The target is a type II toxin-antitoxin system VapC family toxin from an unclassified Hydrogenobaculum.

Target sequence: MLLLDTNIILEIALEQDNAQECVNLLEQYDKIDFFISDFSIHSIGVILNKRNNLEKLDKLIEDLRLVLKAILSLDHYYDLKRLINIMKAFDLDFDDAYQYRIAEKYKLTIVSFDKDFDKTKLGKRTPTEILQTINH

Starting minibinder: SRRRYVRLALLVHIFPGEEEIKVLLEELKEVIEEEGLESEEVQEQYRKVEESMDANELHDLIFALVEMQ

Folding the sequences together gives this model.
């Protein structure tokens, strides 16, 4: 039921300040259905390759196979026109609009640190905010 | 206990230093012992990681244990 934005995986892959929070969320894969977009996978691949770290990419893909329910994509003409409307309606860039359309189409909650989603109808949650709901 | 191995596999990404790998390896040893997975092959792989302290080898061992679940 959750769409993981690219920054959730990058926190782990790049050892960022919120990496532990992201690990704590992903280990709940047996209780929560996690999804990611094909855009996010592409972005992670480009970033790790540019950093000469294909071995980390390989291990990360193995981990994602275990924790992700599916990788989702946009494959219809209507989706492309909808992206433009989302960008205009919420003042989102194309990358964020793509993620938003995936979440909208598949009825997912966006998990992200990107505050740009806060101005949208769907909004977003952080990993800590999701974990707080599980502990109740 | 599949979750415990998955957590350790994810932690290897954020703690790839030799000292952190040593801590993760000790935690893995405890999980292996609690679950009774001390096969000869698992013990041999564990010793190899103890000598190398290599993050990728630790991840390979963890992943092999995940597949046993």
């Amino acid at each position: 039921m959750l769409l993981l934005d690219t920054n959730i995986i990058l926190e782990i892959a790049l050892e960022q300040d919120n990496a532990q929070e992201c690990v704590n969320l992903l280990e709940q894969y047996d209780k929560i259905d996690f999804f990611i977009s094909d855009f996010s996978i592409h972005s992670i691949g480009v970033i790790l390759n540019k950093r000469n770290n294909l071995e980390k990419l390989d291990k990360l893909i193995e981990d994602l196979r275990l924790v992700l329910k599916a990788i989702l994509s946009l494959d219809h003409y209507y989706d492309l026109k909808r992206l433009i409307n989302i960008m205009k309606a919420f003042d989102l860039d194309f990358d964020d609009a793509y993620q938003y359309r995936i979440a909208e189409k598949y009825k997912l909650t966006i998990v992200s640190f990107d505050k740009d989603f806060d101005k949208t109808k769907l909004g977003k949650r952080t990993p800590t905010e999701i974990l707080q709901t599980i502990n109740h | 206990s599949r979750r415990r191995y998955v957590r350790l596999a994810l932690l290897v990404h954020i703690f790839p230093g030799e000292e952190e790998i040593k801590v993760l390896l000790e935690e893995l040893k405890e999980v292996i012992e609690e679950e009774g997975l001390e096969s000869e092959e698992v013990q041999e792989q564990y010793r190899k990681v103890e000598e190398s302290m290599d993050a990728n080898e630790l991840h390979d061992l963890i992943f092999a244990l995940v597949e046993m679940q």

All structures and effects described here were computed, and none was confirmed by experiment.

Trial 1 introduced R7Y/L11T into the binder's first helix, and predicted affinity was lower. R7 had formed a salt bridge with the target's E27 and a hydrogen bond with its N24, while L11 had rested against target V23. The variant could not be placed reliably, but removing both a charge pair and some nonpolar surface was a plausible cause. The starting sequence remained the working design.

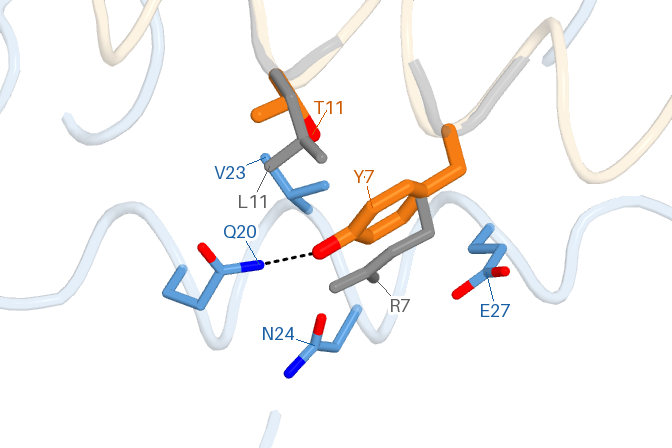
R7Y/L11T near target Q20, V23, N24 and E27, with old side chains in gray, new ones in orange and target residues in blue. Throughout, dashed lines are the polar contacts of just the one model drawn; the text goes by what most predictions agree on, which may be fewer bonds.

Trial 2, L10R/H13T, was predicted to bind far worse and was discarded. In the first helix, L10 had lain against target V23, L26 and D63, and H13 had touched target I12, K59 and L60 while hydrogen bonding to D63. No dependable binding geometry emerged. Arginine may have put a charge on a largely nonpolar patch, and threonine may have been too short to reach histidine's partners.

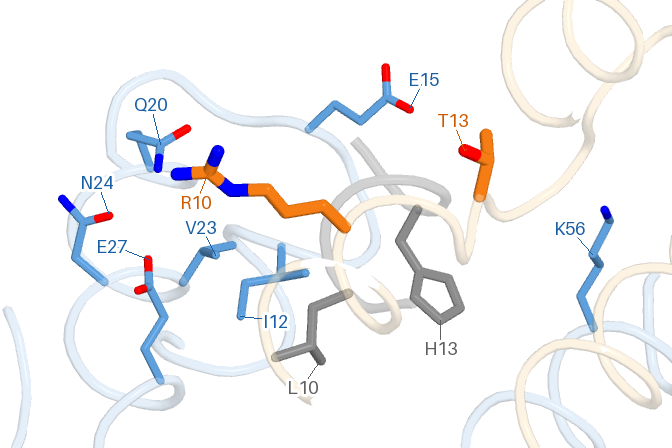
L10R/H13T with target I12, E15, V23, E27 and K56.

In trial 3, A9S/P16N was superior by the score and became the working design. A9, in the first helix, had only grazed target D63, whereas serine hydrogen bonded to it. In the following loop, proline's packing against target E15 gave way to a hydrogen bond from asparagine. Both replacements offered a small donor to an acidic group, though their separate contributions were unknown.

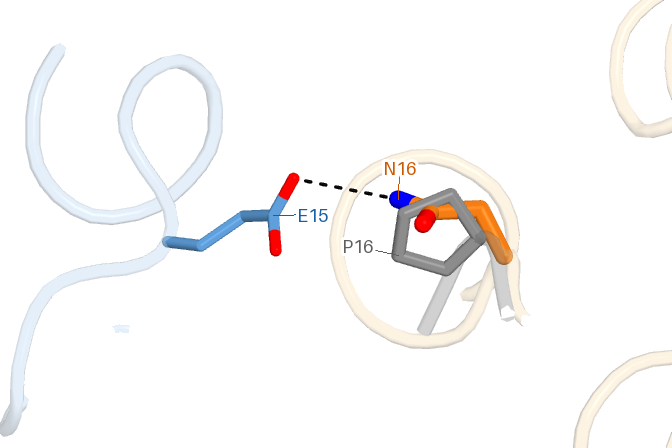
P16N beside target E15.

Trial 4 combined R3H/N56T/F63H and left predicted affinity about the same. At the start of the binder, histidine kept R3's contact with target Y29 but lost the salt bridge to D30 and the hydrogen bond to Q28. It also removed a positive charge near target K31. In the fourth helix, T56 gained a hydrogen bond to target E55 while losing contact with K59, and H63 added a hydrogen bond to target D63. Gains and losses may have cancelled, and the set was not kept.

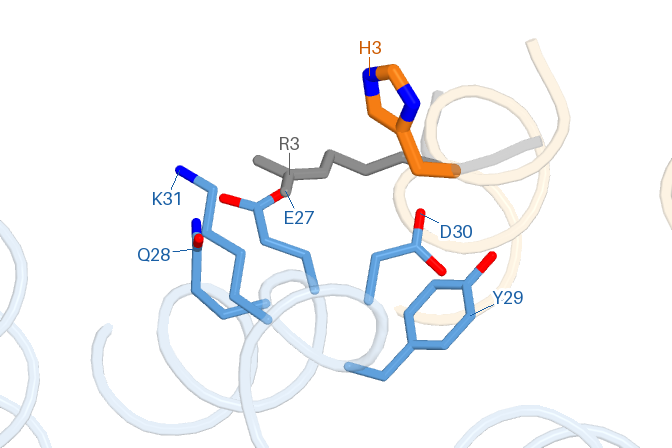
R3H with target E27, Q28, Y29, D30 and K31.

With F15R/E30R/R47D in trial 5, the binder was predicted to bind better, and all three replacements were carried forward. Loop residue F15 had hardly reached target Q20, but arginine hydrogen bonded to it, and binder I14 now contacted Q20 too. Positions 30 and 47, in the second and third helices, had no consistent target contact before or after. The new hydrogen bond was the most visible explanation, although the distant replacements could have acted indirectly.

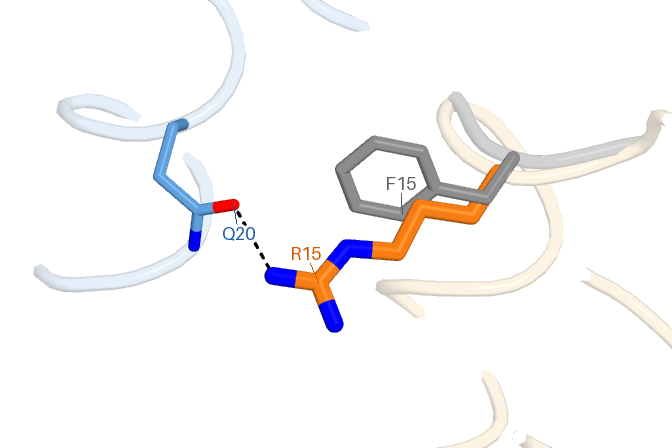
F15R beside target Q20.

Trial 6 made the single replacement H13D, which was inferior by the score and was dropped. Aspartate retained contact with target I12 and the backbone hydrogen bond to K56, but lost the packing against K59 and L60. It also exchanged a hydrogen bond to target D63 for a negative charge close to that carboxylate. Repulsion and shorter reach probably both counted against it.

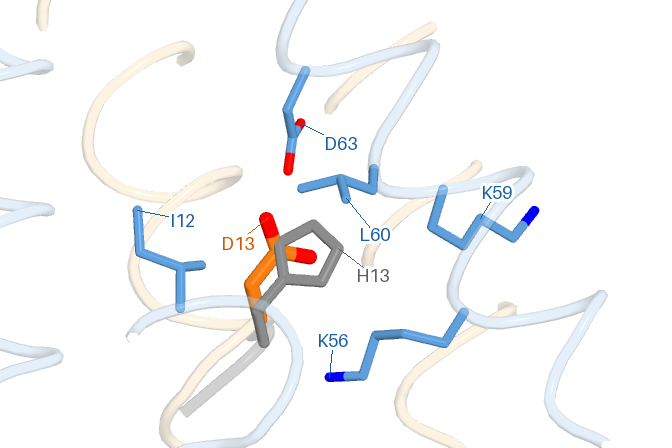
H13D among target I12, K56, K59, L60 and D63.

Predicted affinity was far lower for R3K/V6W/R15E in trial 7, and the variant was rejected. Binder R3 had engaged the target from E27 to D30, V6 had sat against target Y29, and R15 had hydrogen bonded to Q20. Lysine preserved the charge but offered fewer donors, tryptophan demanded much more room, and glutamate reversed a charge. Without a trustworthy model of the complex, these possible causes could not be ranked.

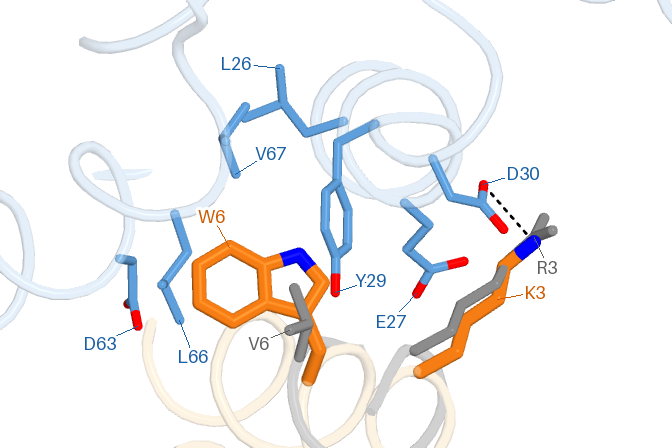
R3K/V6W with target L26, E27, Y29, D30 and L66.

Trial 8, F63I in the fourth helix, was predicted to bind better and became the working design. Phenylalanine had touched target E62 and L66, while isoleucine touched only E62. Elsewhere, binder R2 gained a hydrogen bond to target Y29 and binder D60 no longer lay near the like charge of E62, although R3 and I14 each lost a contact. The smaller side chain may have let the binder settle differently, but the local contacts did not explain the gain.

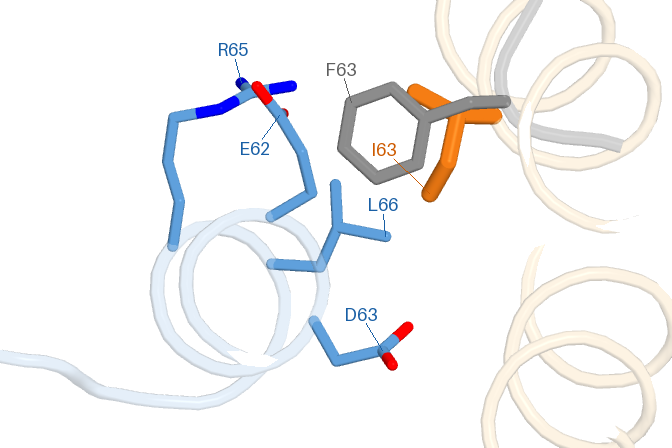
F63I with target E62, D63, R65 and L66.

R2Q, in trial 9, was essentially level by the score and was not adopted. Glutamine merely brushed target Y29, to which arginine had hydrogen bonded, and binder I14 regained contact with target V23. The bond at this end of the first helix therefore seemed dispensable.

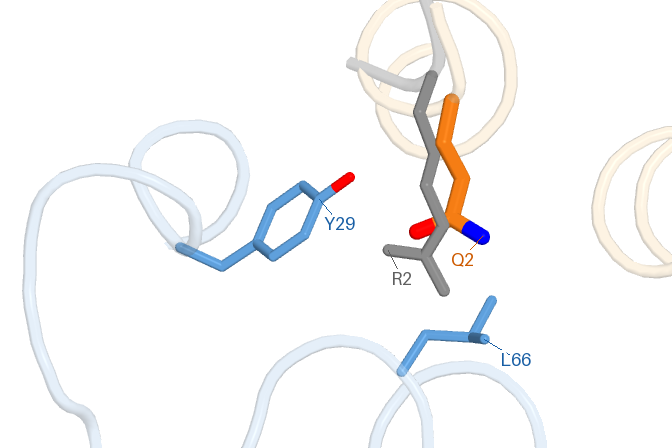
R2Q near target Y29 and L66.

Trial 10 paired R7E/H59Q, and the variant was predicted to bind much worse and was discarded. Binder R7 had formed its salt bridge with target E27, and H59, in the fourth helix, had lain against target K59 and hydrogen bonded to D63. The new complex was too uncertain to inspect. Glutamate at position 7 would presumably have repelled E27, but losing the histidine could also have mattered.

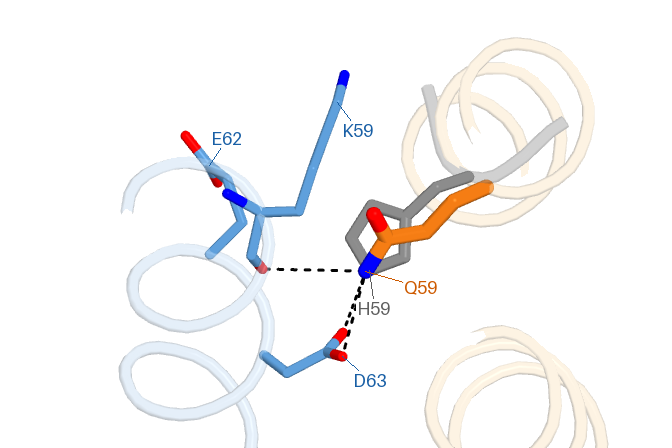
H59Q with target K59, E62 and D63.

In trial 11, I14E alone gave a far lower predicted affinity and was rejected. At the end of the first helix, isoleucine had nestled against target I12, A19 and Q20. The variant had no reliable placement. A carboxylate here would probably have had to shed water against a mostly nonpolar surface, with the target's acidic E15 nearby.

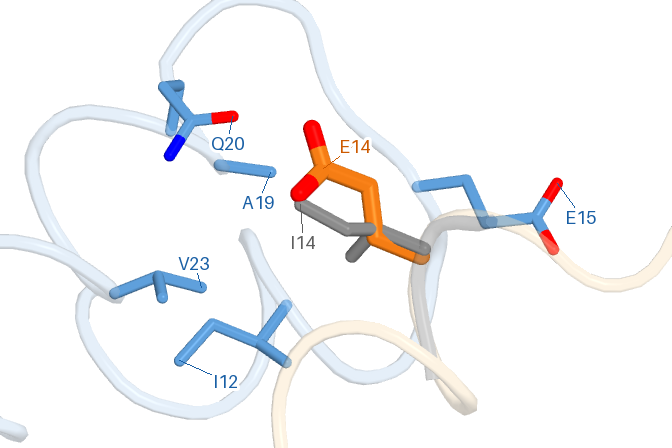
I14E among target I12, E15, A19, Q20 and V23.

Trial 12, R7V/I14M, was far inferior by the score and was also set aside. Valine still touched target E27 but could not form a salt bridge. Methionine kept target A19 and Q20 but lost I12, while binder L11 and I63 lost their contacts with V23 and E62, respectively. Nonpolar character at position 14 was thus not enough to preserve every contact, though the missing charge pair could equally have driven the decline.

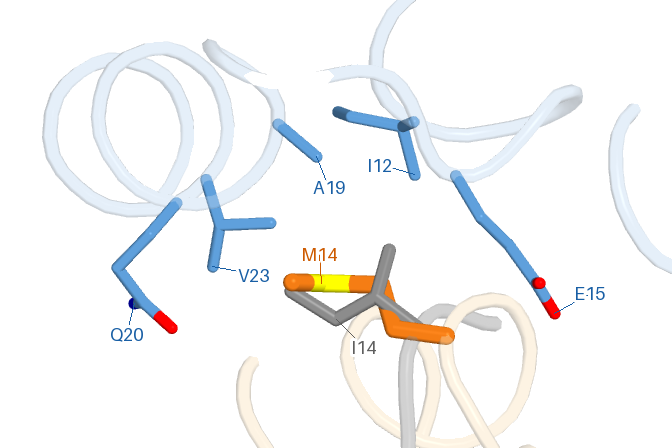
I14M among target I12, E15, A19, Q20 and V23.

R3T/I14H/H59D, in trial 13, was predicted to bind far worse and was not kept. No convincing arrangement of the complex was found. Threonine could not replace R3's salt bridge to target D30, histidine brought polarity to I14's nonpolar site, and aspartate put an acid where H59 had bonded to target D63. Any of these could have contributed.

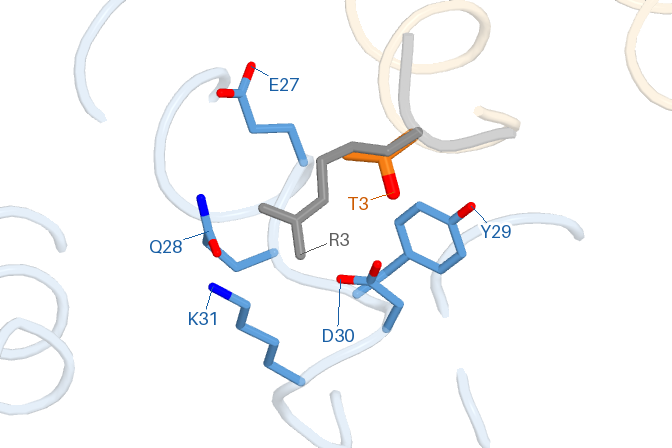
R3T, with the variant laid onto the earlier design's pose, near target Q28, Y29, D30 and K31.

Trial 14 introduced S9K/N16R, and predicted affinity was much lower, so the working design stood. Binder S9 and N16 had hydrogen bonded to target D63 and E15. Positive side chains might seem natural partners for these acids, yet the variant could not be positioned with confidence. One or both may have been too long for the available space.

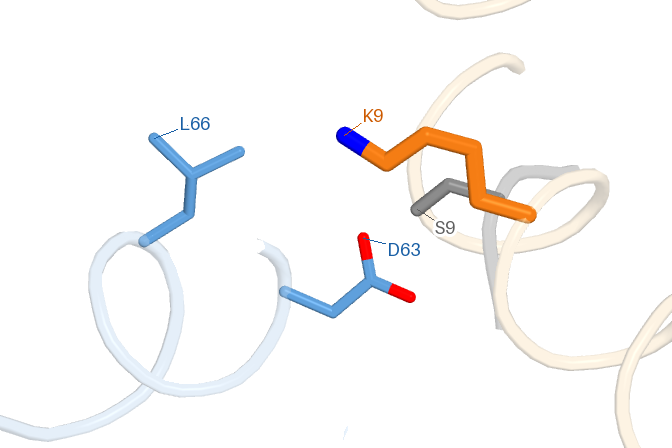
S9K near target D63 and L66.

For trial 15, V6A/I14V was far inferior by the score and was dropped. Both replacements trimmed nonpolar side chains in the first helix, where V6 had met target Y29 and I14 had met I12, A19 and Q20. The binding geometry became uncertain, perhaps because the smaller residues left gaps at both ends of the helix.

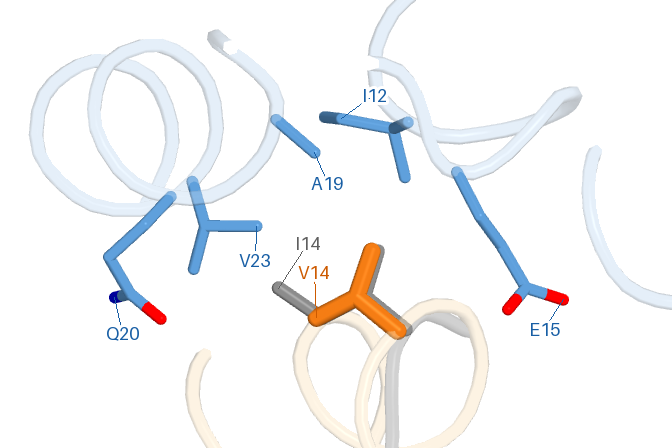
I14V with target I12, E15, A19, Q20 and V23.

Trial 16 changed the fourth helix with H59N/V66L, which was predicted to bind far worse and was rejected. Asparagine scarcely reached target K59 and D63, losing histidine's packing and hydrogen bond. The binder's new leucine touched target L66 as valine had, and binder R2 lost its bond to Y29. The contacts pointed toward position 59, although the extra bulk at 66 could not be excluded.

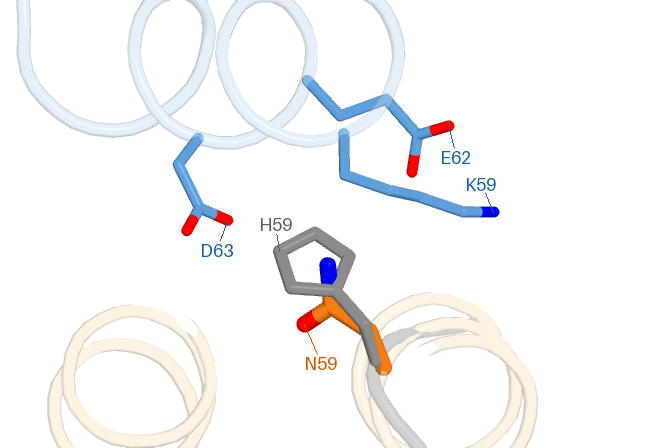
H59N with target K59, E62 and D63.

In trial 17, I14V/I63V had a lower predicted affinity and was not carried forward. Binder V14 touched target I12 and E15 but no longer A19 or Q20, and binder V63 only skimmed target E62, R65 and L66. Each side chain had lost just one carbon, which apparently loosened the fit at one or both sites.

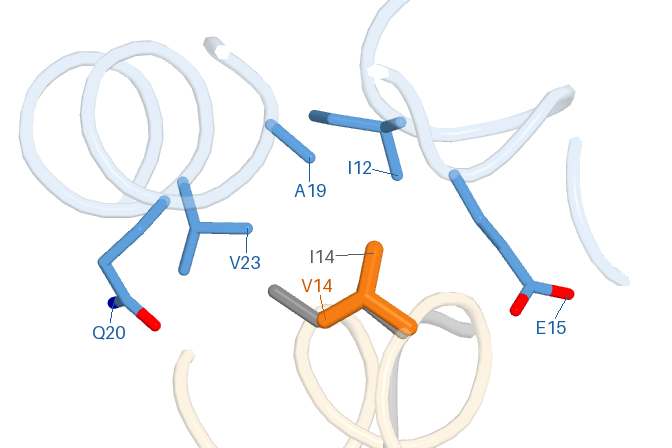
I14V beside target I12, E15, A19, Q20 and V23.

Trial 18, H13Q/E67D, was predicted to bind better and became the working design. Glutamine gave up contact with target L60 but kept histidine's other interactions, including the hydrogen bond to D63. It added hydrogen bonds to target K56 and the backbone of K59. Near the end of the fourth helix, D67 preserved the salt bridge to target R65, while binder V6 and I14 gained contacts with target L66 and V23. A neutral amide, able both to donate and to accept, plausibly suited position 13's mixed surroundings, although its effect was not isolated.

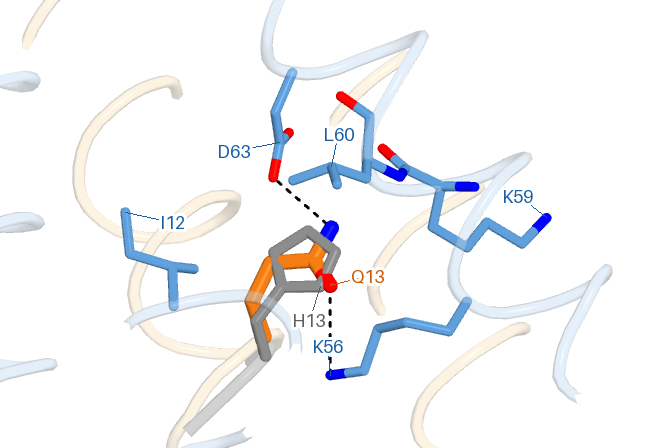
H13Q among target I12, K56, K59, L60 and D63.

This design was the best overall and was predicted to bind far better than the start. It carried A9S/H13Q/F15R/P16N/E30R/R47D/F63I/E67D.

Final minibinder: SRRRYVRLSLLVQIRNGEEEIKVLLEELKRVIEEEGLESEEVQEQYDKVEESMDANELHDLIIALVDMQ

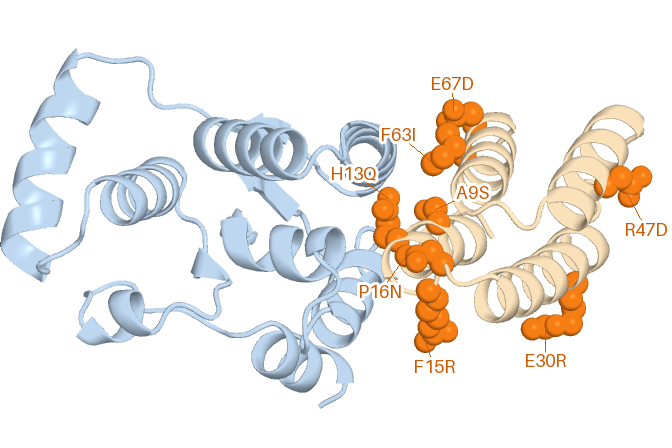
The whole final complex, with the target in pale blue, the binder in pale orange and side chains that differ from the start as orange spheres.

Against this target, the predictions favored an interface carried by the binder's first helix, the following loop and the fourth helix. Nonpolar V6, L10, L11 and I14 covered target Y29, L26, V23, A19 and I12, with isoleucine preferred at 14 over every variant that replaced it. Around target D63, the favored arrangement was a small donor at binder position 9, glutamine at 13 and histidine at 59. Binder R7 paired with target E27, R15 and N16 reached Q20 and E15, and acids at binder 60 and 67 met target K59 and R65. Isoleucine was favored over phenylalanine at binder 63, while position 2 tolerated glutamine and position 3 accepted histidine as part of a combination.

The clearest things to avoid, by these predictions, were aspartate at binder 13 and glutamate at 14. Combined replacements also argued, less decisively, against removing R7 or H59, shrinking the nonpolar side chains, or putting long basic residues at positions 9, 10 and 16.